The target is a bacterial UspA domain protein.

Target sequence: MKILVGYERSKEGKHVMDIAIKHAKAWDGKIFLATSLFGGVEMEKDELEKAEKILKEAKETLDAEGIECETHVLVRGLEPGEDLVSFAKEKEVDEIIIGVKSKSKVGKLLFGSNAQFVILNAPCPVMTVKKQ

Starting binder: SKDLKKYFPGNSILLGQIDPDDEDAKKEFEEYKKEVEEELKEMKKENPDFKYVGKEKKVKGLLYYVVEKQ

Structure prediction before any mutation:
């Protein structure tokens, strides 16, 4: 079973990873950790290196939990939501896991435009996890 | 590979998973469900063909809220 996780390094992203680990163990799943970078001519080399380091550190956590994991920095000129959906089709993943922000009463949406795109267009089930 | 499709349709949205024996997690989960329902209503306004039905489901000892797109 193949699980795509749209990964962001932050204190908020830790809960997404904890849920992904629990889910992968319950379903004997392999995790694809993916970060989408828009790219372009102005993208700095250190942005790519930072993304790779972030994913490597996350992979070490999954390796310690005994979960098979691949890391992918996606630099394809796509918005993050489009990138995740396209990658999910390419790898024929069985599920996508994404983090969503907590809604605030001052008008912030729980689902940003990328999360909405994934929800509407994914070729497979989408698990949404509240970022904390 | 495990048969995820047996339990969750290919067009489903899952709202995280919690241990049903953790009461604090259950309270947070109920709040999260309400927030997601509000977001789904907003998405429907922008996408008139988007229709859904939500239900709780326990699978492999974990509690999910499953939103099936119609």
């Amino acid at each position: 079973m193949k699980i795509l996780v749209g990964y962001e390094r932050s204190k908020e992203g830790k809960h997404v990873m904890d849920i992904a680990i629990k889910h992968a163990k319950a379903w004997d799943g392999k995790i694809f950790l993916a970060t989408s970078l828009f790219g372009g001519v102005e993208m700095e080399k250190d942005e790519l290196e930072k993304a790779e380091k972030i994913l490597k550190e996350a992979k070490e956590t999954l390796d310690a939990e005994g979960i098979e994991c691949e890391t992918h920095v996606l630099v394809r000129g796509l918005e993050p939501g489009e990138d995740l959906v396209s990658f999910a089709k390419e790898k024929e993943v069985d599920e996508i896991i994404i983090g969503v922000k907590s809604k605030s009463k001052v008008g912030k949406l729980l689902f940003g435009s990328n999360a909405q795109f994934v929800i509407l267009n994914a070729p497979c089930p989408v698990m949404t996890v509240k970022k904390q | 590979s495990k048969d995820l499709k047996k339990y969750f349709p290919g067009n489903s949205i899952l709202l995280g998973q919690i241990d049903p024996d953790d009461e604090d997690a259950k309270k947070e989960f109920e709040e999260y469900k309400k927030e997601v329902e509000e977001e789904l209503k907003e998405m429907k306004k922008e996408n008139p063909d988007f229709k859904y039905v939500g239900k709780e489901k326990k699978v492999k000892g974990l509690l999910y809220y499953v939103v099936e797109k119609q």

All structures and binding effects described here are computed, not measured.

## Candidate 1: G10S, Y32F, E39A

In the starting binder, loop residue G10 grazes target P123, C124 and P125. On the helix, Y32 lies against target V100, L110 and K130 and hydrogen-bonds to T128, while E39 bonds to the backbone of target L110 and F111. One would expect the triple variant to bind more tightly, and it becomes the baseline.

F32 gives up its hydrogen bonds but packs against target V100 and T128 to K130. A39 stays against target L110 and F111, and binder L40 now reaches F111. Better nonpolar packing may explain the gain, though no single substitution can be credited.

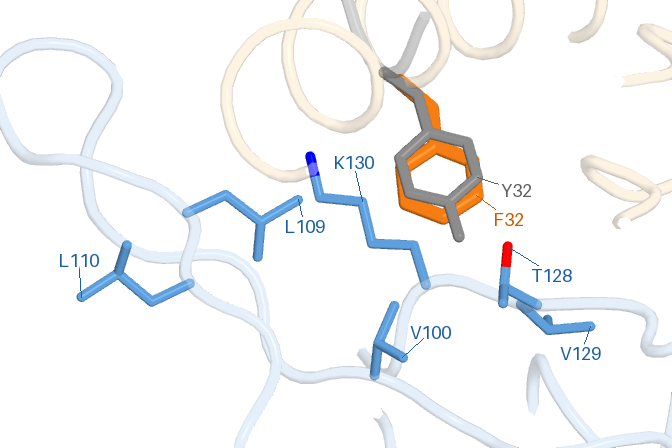
Y32F among target V100, L109, L110 and T128 to K130, with the old side chain gray, the new orange and the target's residues blue. Only one of the repeated predictions is pictured each time, with dashes for its possible hydrogen bonds; the text counts only contacts that most of the models share.

## Candidate 2: Q17M, F32Y, A39E

Binder loop residue Q17 touches target K22 and hydrogen-bonds to H23; the other two substitutions restore the original helix. Should all three be made, recognition is predicted to continue essentially unaltered, so the baseline stays.

M17 trades its hydrogen bond for contact with target I19. Y32 and E39 recover their bonds without net benefit, perhaps because burying polar groups costs what the bonds repay.

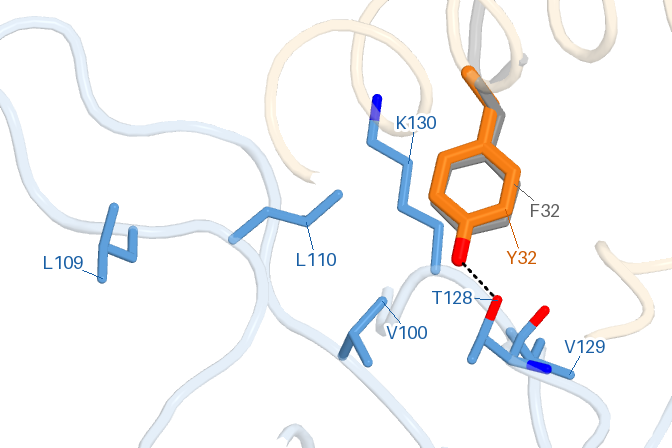
F32Y among target V100, L109, L110 and T128 to K130.

## Candidate 3: S1Y, I18M

Binder loop residues S1 and I18 make no lasting contact with the target. With both substitutions, the modelled association is disfavored relative to the baseline, and they are dropped.

Neither new side chain engages the target. Binder Q17 leaves target K22, but other contacts form, so the cause is unclear.

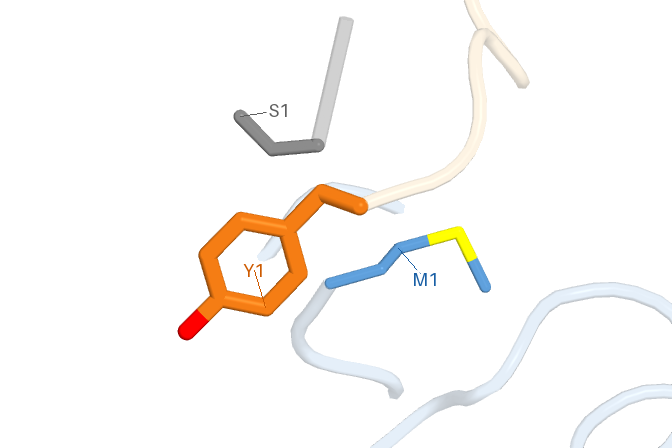
S1Y near target M1, with the old binder laid onto the new pose.

## Candidate 4: S10A

Binder S10 only brushes the target's P123 to P125 loop. One would expect the S10A variant to bind about as tightly as the baseline, and serine stays.

A10 hydrogen-bonds to target C124 backbone to backbone, an interaction that needs no side-chain hydroxyl.

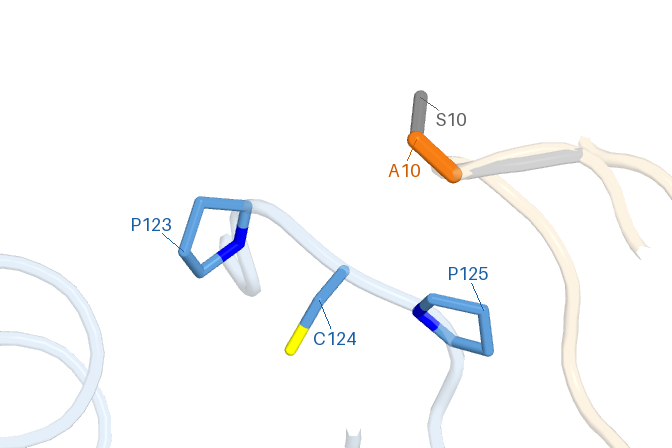
S10A beside target P123, C124 and P125.

## Candidate 5: N47D, Y64L

Binder loop residue N47 skims target Q116 and L120. Y64, on the third strand, rests against target H23 and M127 and hydrogen-bonds to W27. Should both substitutions be made, recognition is predicted to deteriorate sharply, and neither is kept.

D47 loses touch with the target, L64 scarcely reaches target M127, and binder V59 parts from target W27. Losing the tyrosine's ring and hydroxyl is the likelier cause.

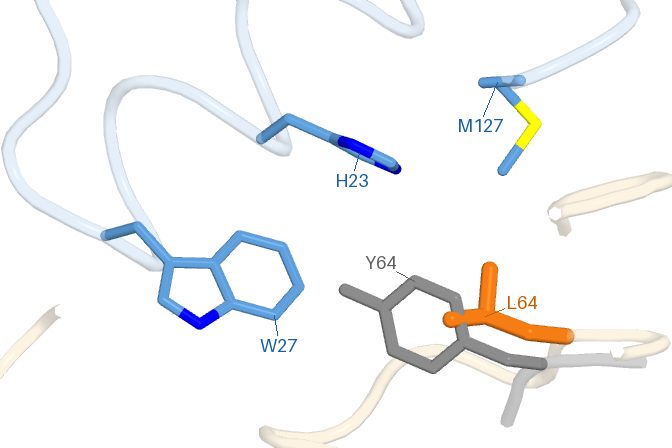
Y64L beside target H23, W27 and M127.

## Candidate 6: E35D

On the binder's helix, E35 forms a salt bridge with target K130. For the binder carrying E35D, the computed association is on par with the baseline, which stands.

The shorter aspartate keeps the bridge and touches target L109, suggesting that either acid serves.

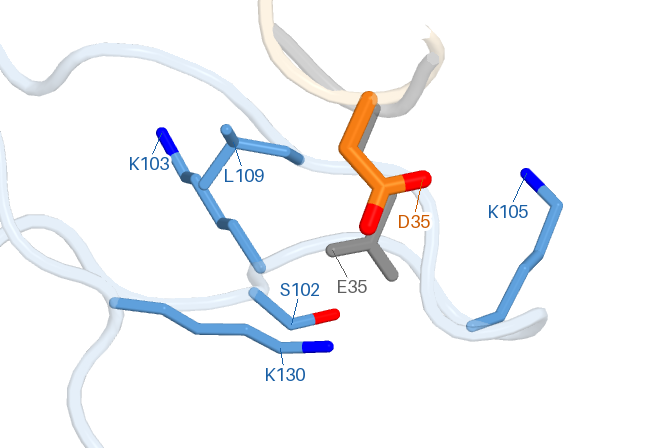
E35D near target S102, K103, K105, L109 and K130.

## Candidate 7: E46R, V59I, Y64F

Binder helix residue E46 grazes target Q116. V59, on the second strand, leans on target W27, to which Y64 hydrogen-bonds. One would expect this variant to bind more weakly than the baseline, and it is set aside.

None of the new residues holds a contact. Phenylalanine lacks the hydroxyl that may anchor the ring against target H23 and M127, although the other substitutions could share the blame.

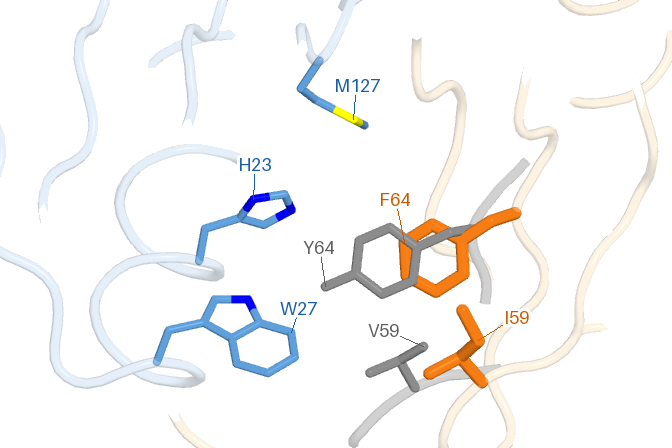
Y64F and V59I near target H23, W27 and M127.

## Candidate 8: I13N, E31K, K69L

Binder strand residues I13 and K69 meet target I119, through packing and a hydrogen bond to its backbone respectively; helix residue E31 has no stable partner. Should these substitutions be made, predicted recognition will hardly change, and the baseline is retained.

N13 makes only glancing contacts and K31 approaches the like charge of target K130, while L69 packs against target I119. Gains and losses may cancel.

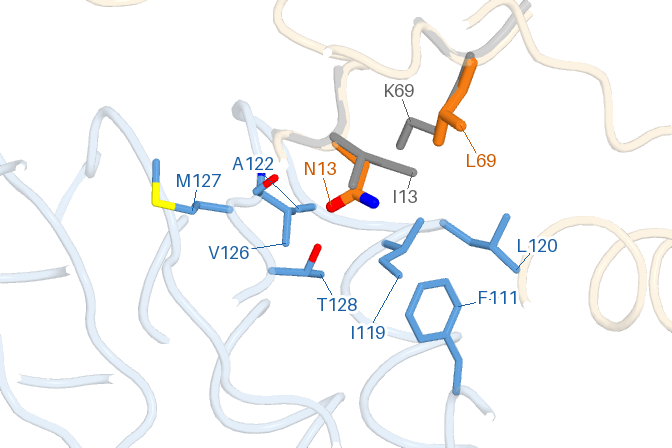
I13N and K69L among target F111, I119, L120, A122 and V126 to T128.

## Candidate 9: L62F

L62, on the binder's third strand, just reaches target K22. For the binder carrying L62F, the modelled association is favored, and this becomes the baseline.

F62 settles against K22, and binder Q17 gains a hydrogen bond to the backbone of target H23. The larger ring probably spans a gap to this target helix that leucine leaves open.

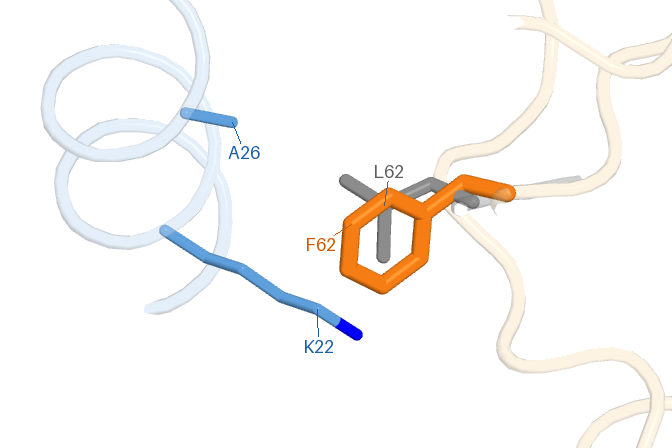
L62F beside target K22 and A26.

## Candidate 10: G16M, I18E

G16, on the binder's first strand, has only faint contact with target I19 and M127, and loop residue I18 has no lasting partner. One would expect the double variant to bind more tightly than the baseline, and both substitutions are carried forward.

M16 packs against I19 and M127. E18 touches target I19, hydrogen-bonds to H15 and forms a salt bridge with K22. Both filling a hydrophobic space and pairing charges plausibly help, but their shares cannot be separated.

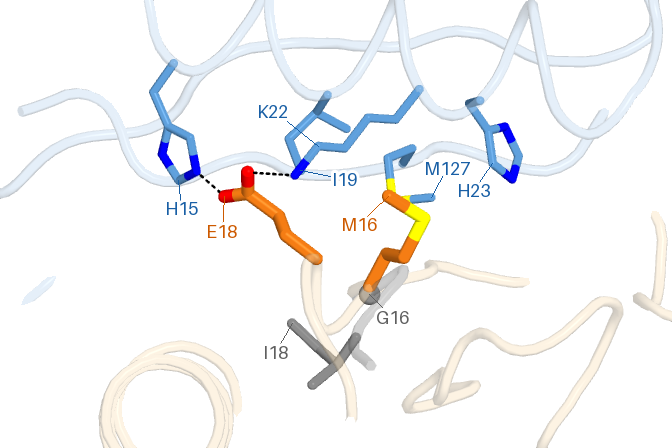
G16M and I18E among target H15, I19, K22, H23 and M127.

## Candidate 11: F8Y, L14Y

Binder loop residue F8 rests on target W27. L14, on the first strand, pairs with the backbone of target V126 and T128 and touches P125 and M127. Should both become tyrosine, recognition is predicted to deteriorate greatly, so the baseline stays.

Y8 still meets W27. Y14 keeps the strand pairing and adds contacts, including a hydrogen bond to target E95, but binder Y64 loses target M127. The bulky, polar Y14 may crowd a site suited to leucine, though a penalty from Y8 cannot be excluded.

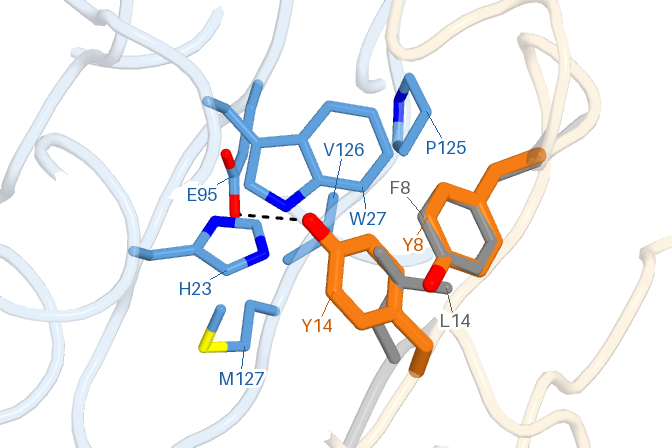
L14Y and F8Y among target H23, W27, E95 and P125 to M127.

## Candidate 12: L4F

Binder loop residue L4 nestles among target M1, W27, E95 and P125. For the binder carrying L4F, the predicted association matches the baseline, and leucine remains.

F4 keeps these neighbors and adds target H23. The site apparently accepts a ring without rewarding it.

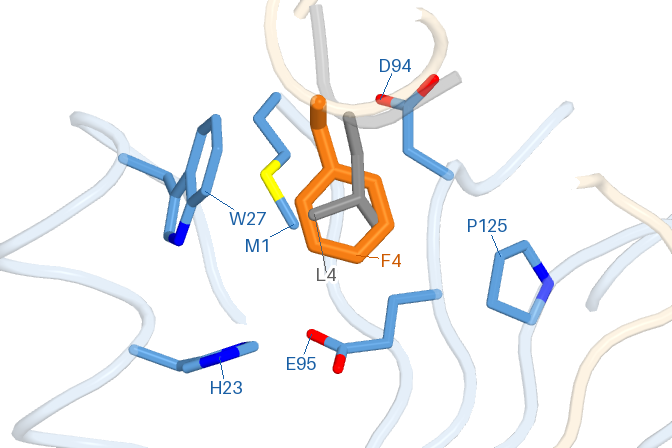
L4F among target M1, H23, W27, D94, E95 and P125.

## Candidate 13: M16I, N47D

Binder M16 covers target I19 and M127, while N47 skims target Q116 and L120. One would expect this variant to bind about as tightly as the baseline, which is kept.

I16 covers the same residues, so either hydrophobic side chain seems adequate. D47 again loses contact, without evident harm, which points to Y64L as the main liability in candidate 5.

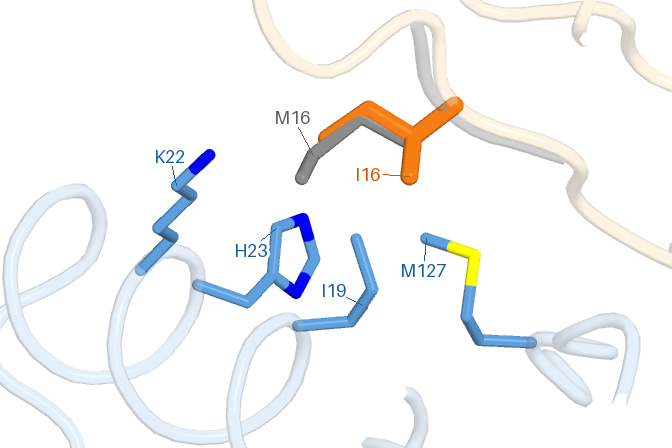
M16I beside target I19, K22, H23 and M127.

## Candidate 14: K69Q

Binder K69 hydrogen-bonds to the backbone of target I119. Should K69Q be made, recognition is expected to continue much as before, and lysine stays.

Glutamine makes the same bond, suggesting that the positive charge is dispensable.

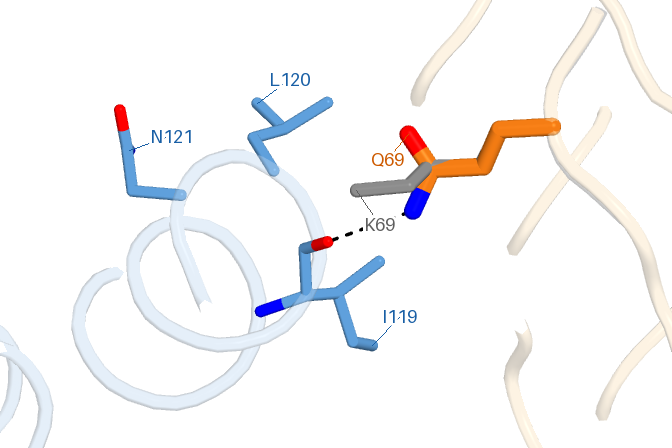
K69Q beside target I119, L120 and N121.

## Candidate 15: E42S

Binder helix residue E42 touches target L110 and forms a salt bridge with K108. For the binder carrying E42S, the computed association is level with the baseline, which is unchanged.

S42 loses the bridge and only brushes L110. The bridge may be worth little, or a new one between binder K2 and target D28 may compensate.

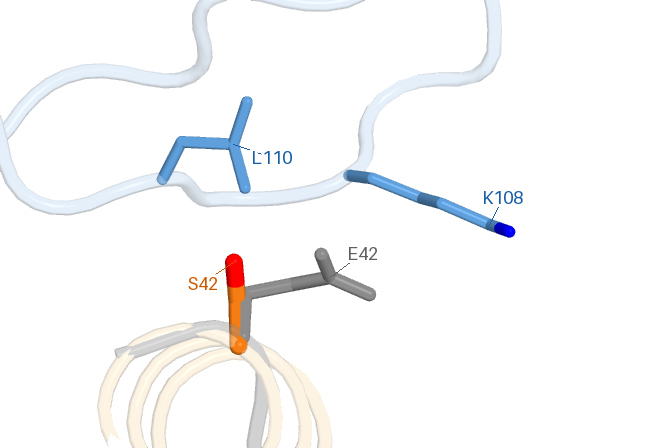
E42S near target K108 and L110.

## Candidate 16: E46Y

In the current baseline, binder E46 hydrogen-bonds to target Q116. One would expect the E46Y variant to bind about as tightly, and it is not adopted.

Y46 finds no stable partner, so the lost bond probably contributes little.

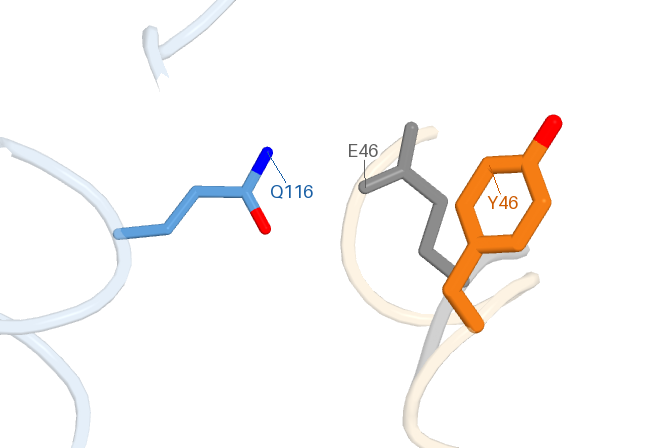
E46Y near target Q116.

## What the target wants

The best design is candidate 10, which carries G10S, G16M, I18E, Y32F, E39A and L62F and is predicted to bind far better than the starting binder.

Final sequence: SKDLKKYFPSNSILLMQEDPDDEDAKKEFEEFKKEVEEALKEMKKENPDFKYVGKEKKVKGFLYYVVEKQ

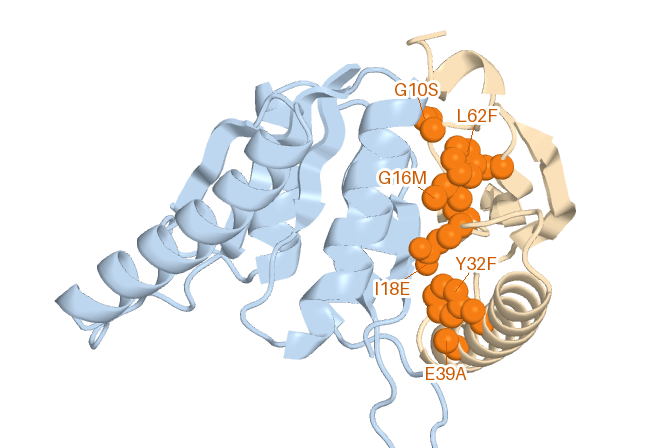
The final complex, with the target pale blue, the binder pale orange and side chains that differ from the start as orange spheres.

The predictions favor a binder whose residues 12 and 14 pair with the backbone of target V126 and T128, with nonpolar packing around them. Leucine at 14 and methionine or isoleucine at 16 cover target M127, while binder L4, Y7, F8 and V59 surround target W27. Along that same target helix, they favor tyrosine at binder position 64 to bond with W27, phenylalanine at 62 near K22 and A26, and glutamate at 18 facing H15 and K22.

On the binder's helix, the favored design sets F32, A39 and L40 against the patch formed by target V100, L109 and F111, M43 against target I119 and L120, and an acid at 35 opposite target K130. Binder positions 42, 46 and 69 appear tolerant. The predictions argue against replacing Y64, against tyrosines at 8 and 14 together and, for no clear structural reason, against S1Y with I18M.